Target: EfeO-type cupredoxin-like domain-containing protein, from Bacteria candidate phyla.

Target sequence: MNNQEGTIIEISGFKYNPSQLTVKPGETITVINNDLVGHTLTNDSGLFDTGLISNKNKVTFTAPENPGEYPFHCTPHPFMKGALTVQ

Starting nanobody (numbered sequentially along the chain): EVQLVESGGGLVQAGGSLRLSCAASGFTFSLNFMYWYRQAPGKEREWVAAIMPGGQTIYADSVKGRFTISRDNSKNTVYLQMNSLKPEDTAVYYCNVILLLRGERFETYWGQGTQVTVSS

Co-folded model of the target and the binder:
Amino acid sequence: MNNQEGTIIEISGFKYNPSQLTVKPGETITVINNDLVGHTLTNDSGLFDTGLISNKNKVTFTAPENPGEYPFHCTPHPFMKGALTVQ
Amino acid sequence: EVQLVESGGGLVQAGGSLRLSCAASGFTFSLNFMYWYRQAPGKEREWVAAIMPGGQTIYADSVKGRFTISRDNSKNTVYLQMNSLKPEDTAVYYCNVILLLRGERFETYWGQGTQVTVSS
């Protein structure tokens, strides 16, 4: 079933997929870690942070209410980058 | 105590090369990612390169093909070979490690930095 509801970000190979995405204010976003090592999705300014997501686990977070661009990274692997656009 | 000590910076003409070193202690070096960052005057610190425990390397687009990160686990040392240097590479270069302490919190450690100046 092609699910057009809910936003999913998958982590594999030390990358977010998608790494750039647009969501509505307050939208729930699910982050799934497909890598063997732990990862986070952490806003560069600290406005949201999934904490450590272990192998094969998933967590959710809520997009900020204010429209804007919210870059994020993985705390232990800061070369992993993405951005959340809220509009 | 985690310590990171960079060396090898200096003044070099555009097109030249430098090799930076970072001596590390106080953690299990061979099991951790090691990073190089740089900070140009008036700019925020930016990531340059990463090297995994197994030796795989990852580079920022601005340095890809010109810089090479490497490690010697027997000496607890990470290196940055910088070739084809440009004035835009002028910055203080920092060695970095991020550790997960007791499964609870990440702690970020920086060296003092080493200045690289590339003249035109």

Every structure and binding outcome here is a computed prediction, not a measurement.

## Variant 1

Incorporating valine in place of Ile98 and tyrosine in place of Leu100, both in CDR3, is predicted to boost affinity. Leu100 only grazes the target's Leu52, whereas tyrosine packs against Gly38, Leu52 and Pro76 and hydrogen bonds to His77 and the Gly38 backbone. Val98 keeps the target's Pro76 but gives up Pro78, and the binder's Glu104 gains a hydrogen bond to the target's Ser54. Tyrosine's ring and hydroxyl probably explain the gain, though neither mutation is tested alone. This becomes the working design.

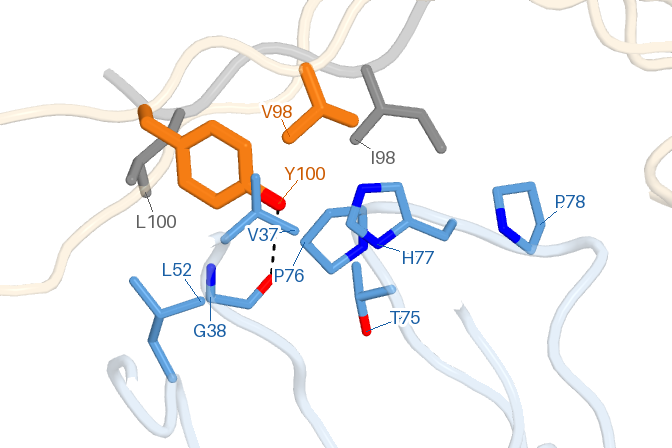
Tyrosine in place of Leu100 and valine in place of Ile98 near target Gly38, Pro76 and His77, with old side chains gray, new ones orange and the target blue. These views use one predicted model apiece and draw its polar contacts as dashes; the text goes by what most predictions agree on, which may be fewer bonds.

## Variant 2

When valine in place of Ile58, tryptophan in place of Glu104 and lysine in place of Thr108 enter the working design, predicted binding declines sharply. Trp104 lies against the target's Leu52 and Ser54 but loses glutamate's hydrogen bond to Ser54, a possible cost. Contacts at the other two positions hardly change. The mutations are dropped.

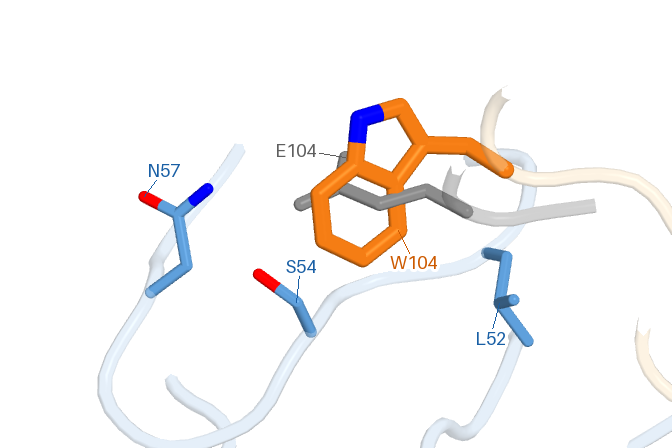
Tryptophan in place of Glu104, with target Leu52, Ser54 and Asn57.

## Variant 3

For methionine in place of Tyr35, phenylalanine in place of Ile58 and serine in place of Val98, the predicted change in binding is a decrease. Met35 keeps the target's Pro78 but loses Phe79 and the hydrogen bond to the Pro76 backbone. Phe58 still meets Phe79, while the small, polar Ser98 scarcely reaches Pro76. The binder's Glu104 and Phe106 also lose contacts, so the cost may be spread out. The working design stands.

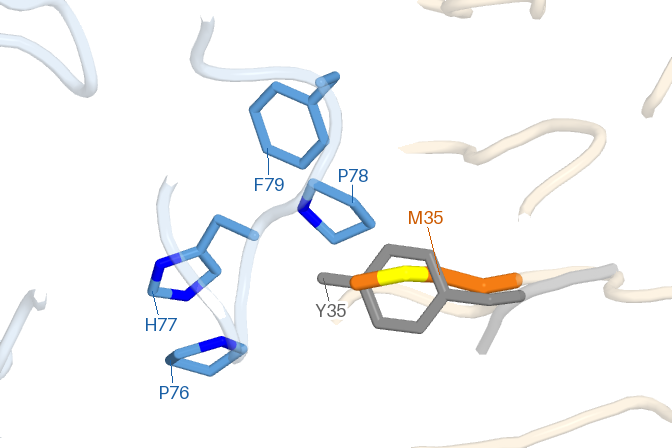
Methionine in place of Tyr35, with target Pro76, Pro78 and Phe79.

## Variant 4

There is reason to expect that isoleucine in place of Val98 and asparagine in place of Glu104 make binding much weaker. No reliable pose emerges, so there are no new contacts to read. Isoleucine is the starting residue at 98, which casts some suspicion on the shorter, uncharged Asn104. Neither is kept.

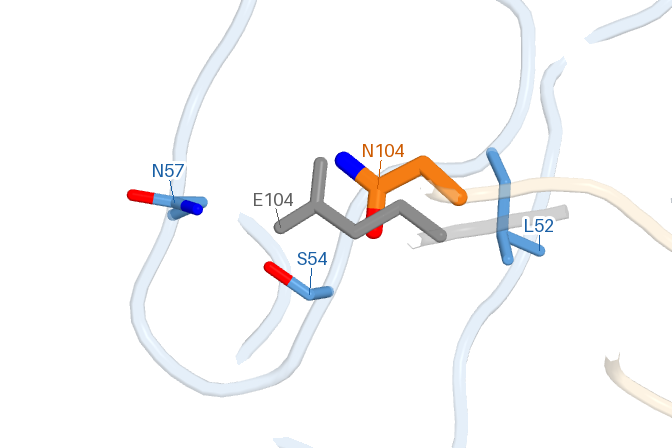
Asparagine in place of Glu104, with target Leu52, Ser54 and Asn57.

## Variant 5

With methionine in place of Val98, glutamate in place of Tyr100 and proline in place of Thr108, the modelled complex is far less stable. The binder cannot be placed with confidence. Glutamate brings a charge where tyrosine's ring covers the target's Leu52 and Pro76, and proline restricts the backbone; either could contribute. All three are discarded.

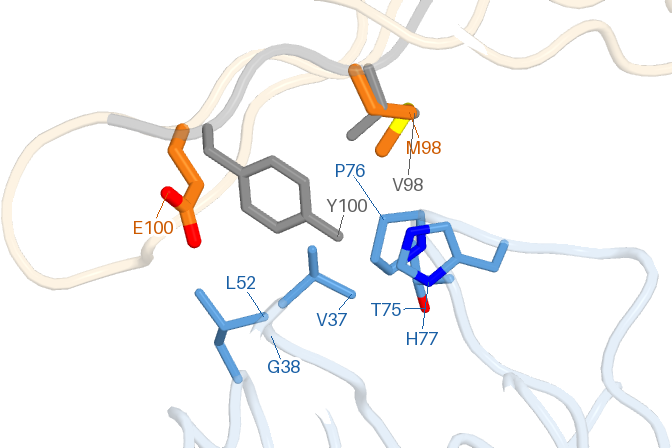
Glutamate in place of Tyr100 and methionine in place of Val98, near target Gly38, Pro76 and His77.

## Variant 6

Incorporating valine in place of Ile58 and isoleucine in place of Glu104 is predicted to reduce affinity greatly. Isoleucine's side chain cannot hydrogen bond to the target's Ser54, but with the pose uncertain, that explanation is a guess. The working design is unchanged.

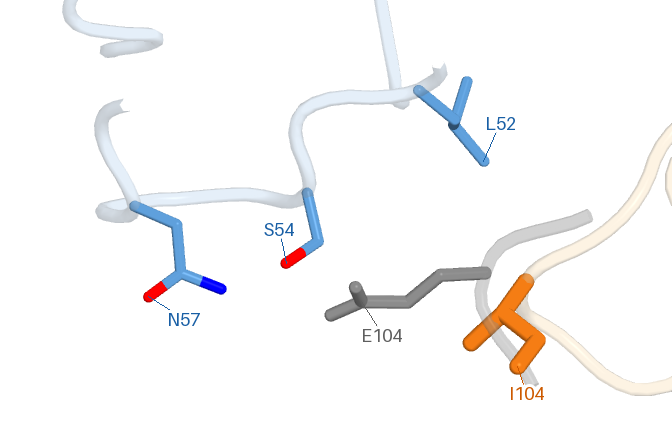
Isoleucine in place of Glu104, with target Leu52, Ser54 and Asn57.

## Variant 7

When tyrosine in place of Phe33 and valine in place of Tyr100 are introduced, predicted binding declines. Val100 merely brushes the target's Leu52, without tyrosine's hydrogen bonds. The binder shifts: Tyr33 keeps the target's Phe14 but trades His77 and Phe79 for Val37, and the binder's Tyr35 moves from Pro76, Pro78 and Phe79 to Phe14 and His77. Losing Tyr100 is the likelier cause, and the variant is set aside.

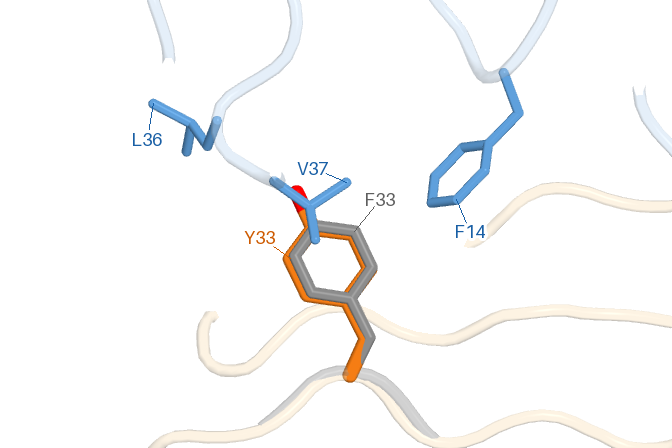
Tyrosine in place of Phe33 near target Phe14, Leu36 and Val37, with the old binder laid onto the new pose.

## Variant 8

For valine in place of Ile58 and glutamate in place of Tyr100, the computed change in binding is a large decrease. As in the earlier variant with Glu100, no dependable pose is found, consistent with a need for the aromatic ring, although Val58 may share the blame. The working design keeps Ile58 and Tyr100.

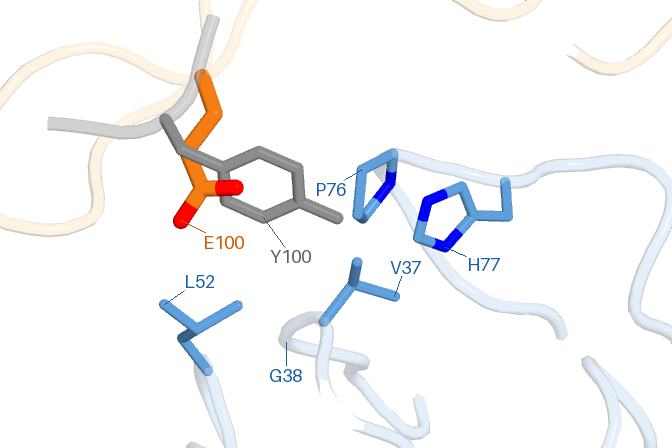
Glutamate in place of Tyr100, with target Gly38, Leu52, Pro76 and His77.

## Variant 9

There is reason to expect that alanine in place of Phe33 and leucine in place of Tyr35, both in CDR1, make binding much stronger. Both positions lose contacts: Ala33 only skims the target's Phe14 and Val37, and Leu35 keeps Phe79 but not Pro78 or the hydrogen bond to Pro76.

The pose shifts, however. The binder's Ala50, Met52 and Ile58 now pack on the target's Phe14, and its Tyr37 moves from Pro78 to Phe79. Removing two bulky rings plausibly lets CDR2 and the framework seat better around the target's phenylalanines. This becomes the working design.

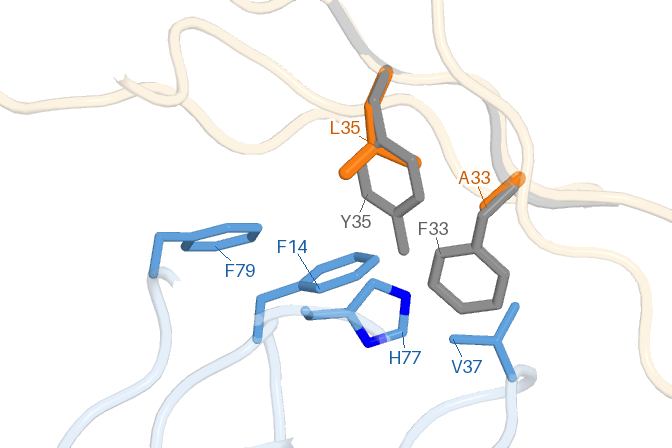
Alanine in place of Phe33 and leucine in place of Tyr35 near target Phe14 and Phe79, with the old binder laid onto the new pose.

## Variant 10

With leucine in place of Ile58 and tyrosine in place of Phe106, the modelled complex is less stable. Leu58 still meets the target's Gly13 and Phe14, and Tyr106 still meets Thr75 and Pro76, so the contacts do not explain the decline. Neither mutation is retained.

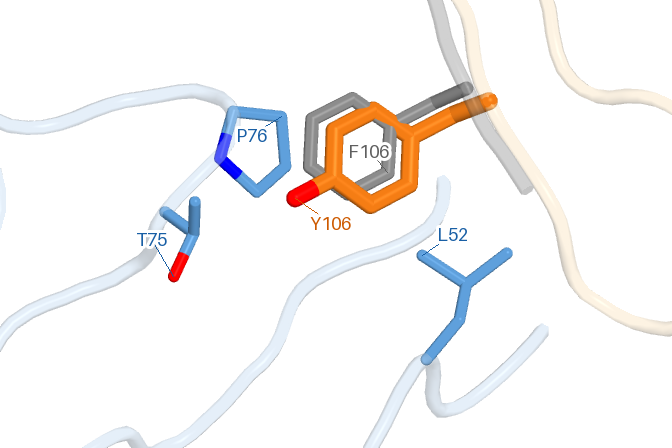
Tyrosine in place of Phe106, with target Leu52, Thr75 and Pro76.

## Variant 11

Incorporating tyrosine in place of Met52, valine in place of Ile58 and tryptophan in place of Phe106 is predicted to boost affinity. In CDR2, Tyr52 keeps the target's Phe14 and Asp35, exchanges Val37 for Leu36, and adds a hydrogen bond to Asp35 that methionine does not make. In CDR3, the broader Trp106 reaches the target's Thr40 and Leu52 as well as Thr75 and Pro76. Val58 keeps Phe14 but loses Gly13, and is evidently tolerated in this setting. The two aromatics are the probable contributors, and all three mutations join the working design.

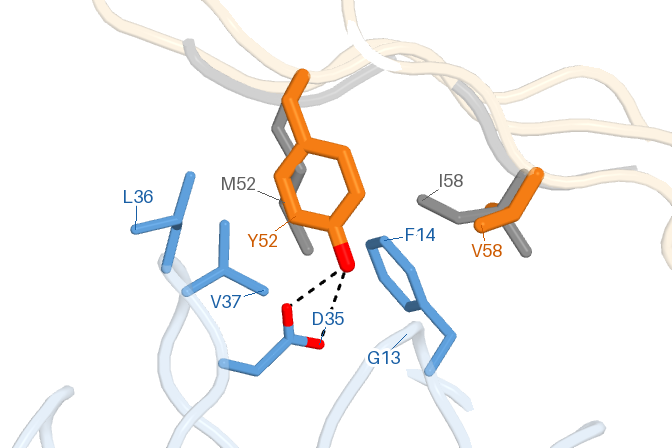
Tyrosine in place of Met52 and valine in place of Ile58, near target Phe14, Asp35 and Leu36.

## Variant 12

When isoleucine in place of Tyr52 and arginine in place of Tyr100 enter the working design, predicted binding declines steeply. Ile52 retains only the target's Phe14, and Arg100 only the target's Leu52. The hydrogen bonds to Asp35, Gly38 and His77 disappear, and the pose shifts, carrying the binder's Ala50 and Val58 from Phe14 to Phe79. The tyrosines, which seem to hold the binder in position, are kept.

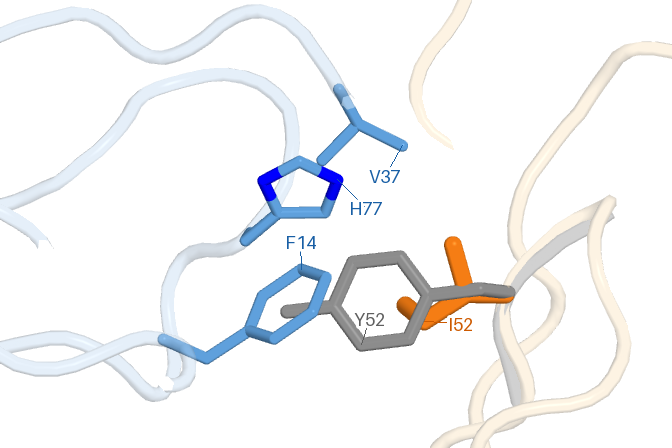
Isoleucine in place of Tyr52 near target Phe14, Val37 and His77, with the old binder laid onto the new pose.

## Variant 13

For methionine in place of Tyr52 and arginine in place of Tyr100, the predicted change in binding is a large decrease. Met52 packs on the target's Phe14, Asp35 and Val37 without the hydrogen bond, and Arg100 makes no lasting contact. Since methionine serves in earlier working designs, the long, charged arginine is the stronger suspect. The variant is dropped.

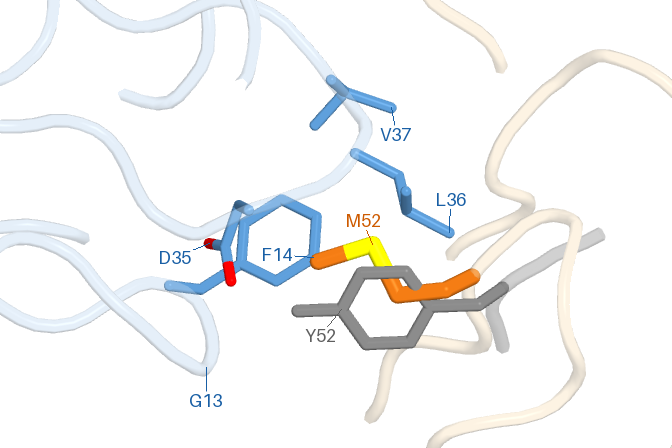
Methionine in place of Tyr52, with target Phe14, Asp35 and Val37.

## Variant 14

There is reason to expect that methionine in place of Val58, leucine in place of Val98 and proline in place of Glu104 make binding far weaker. The pose is too uncertain to show why. Longer side chains might crowd the target's Phe14 and Pro76, or proline might distort CDR3. None is carried forward.

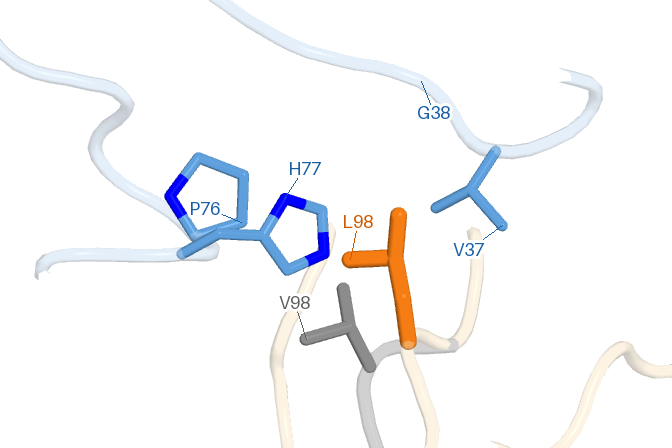
Leucine in place of Val98, with target Val37, Gly38, Pro76 and His77.

## Variant 15

With tryptophan in place of Tyr52, asparagine in place of Val98 and phenylalanine in place of Trp106, the modelled complex is much less stable. No trustworthy pose is available. Trp52 lacks tyrosine's hydroxyl, Asn98 puts a polar group where valine meets the target's Pro76, and Phe106 offers a smaller ring, but these effects cannot be separated. The working design stands.

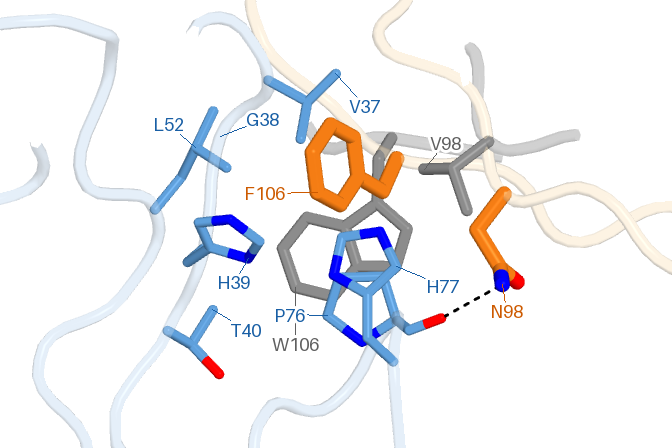
Phenylalanine in place of Trp106 and asparagine in place of Val98, near target Thr40, Leu52 and Pro76.

## Variant 16

Incorporating tyrosine in place of Leu35 and glycine in place of Glu104 is predicted to leave affinity about the same. Tyr35 exchanges the target's Phe79 for Phe14 and His77, hydrogen bonding to the latter, while Gly104 nearly loses glutamate's contact with the target's Leu52. The changes may offset each other, or both may be neutral. The working design keeps Leu35 and Glu104.

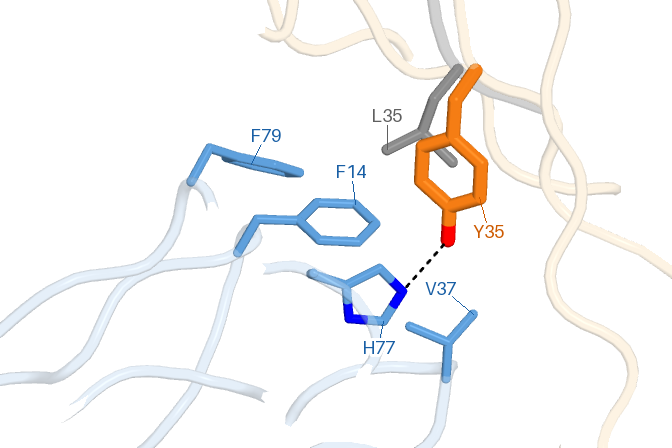
Tyrosine in place of Leu35, with target Phe14, His77 and Phe79.

## The resulting design

Variant 11 is the best overall, with a confidently modelled interface and much stronger predicted binding than the starting nanobody. It carries the mutations of variants 1, 9 and 11.

Final sequence: EVQLVESGGGLVQAGGSLRLSCAASGFTFSLNAMLWYRQAPGKEREWVAAIYPGGQTVYADSVKGRFTISRDNSKNTVYLQMNSLKPEDTAVYYCNVVLYLRGERWETYWGQGTQVTVSS

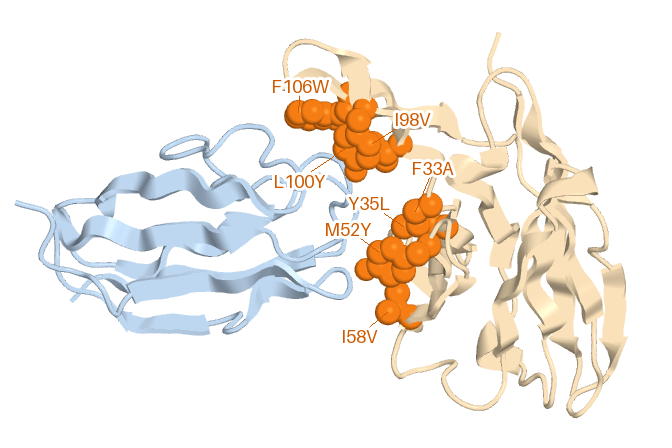
The final complex, with the target pale blue, the binder pale orange and side chains that differ from the start as orange spheres.

## What the target wants

The predictions favor binder aromatics that combine packing with hydrogen bonds. Tyr100 is the best supported: it covers the target's Val37, Gly38 and Leu52 and bonds to His77 and the Gly38 backbone, and every variant replacing it fares worse. Tyr52 pairs with the target's Phe14 and Asp35, while Trp106 spreads over the target's Thr40, Leu52, Thr75 and Pro76.

Around these, the predictions favor compact nonpolar side chains on the binder: alanine at 33, Ala50 and Val58 against the target's Phe14, and Val98 against Pro76. The binder's Leu35 joins its framework Tyr37 and Trp47 on the target's Phe79, although tyrosine at 35 also appears workable alongside Ala33.

They disfavor charged or small residues at binder position 100, polar or longer ones at 98, and keeping large rings at both 33 and 35. Glutamate is the safest choice at 104, where only the glycine variant holds level. Because every variant combines mutations, these preferences for individual positions remain inferences.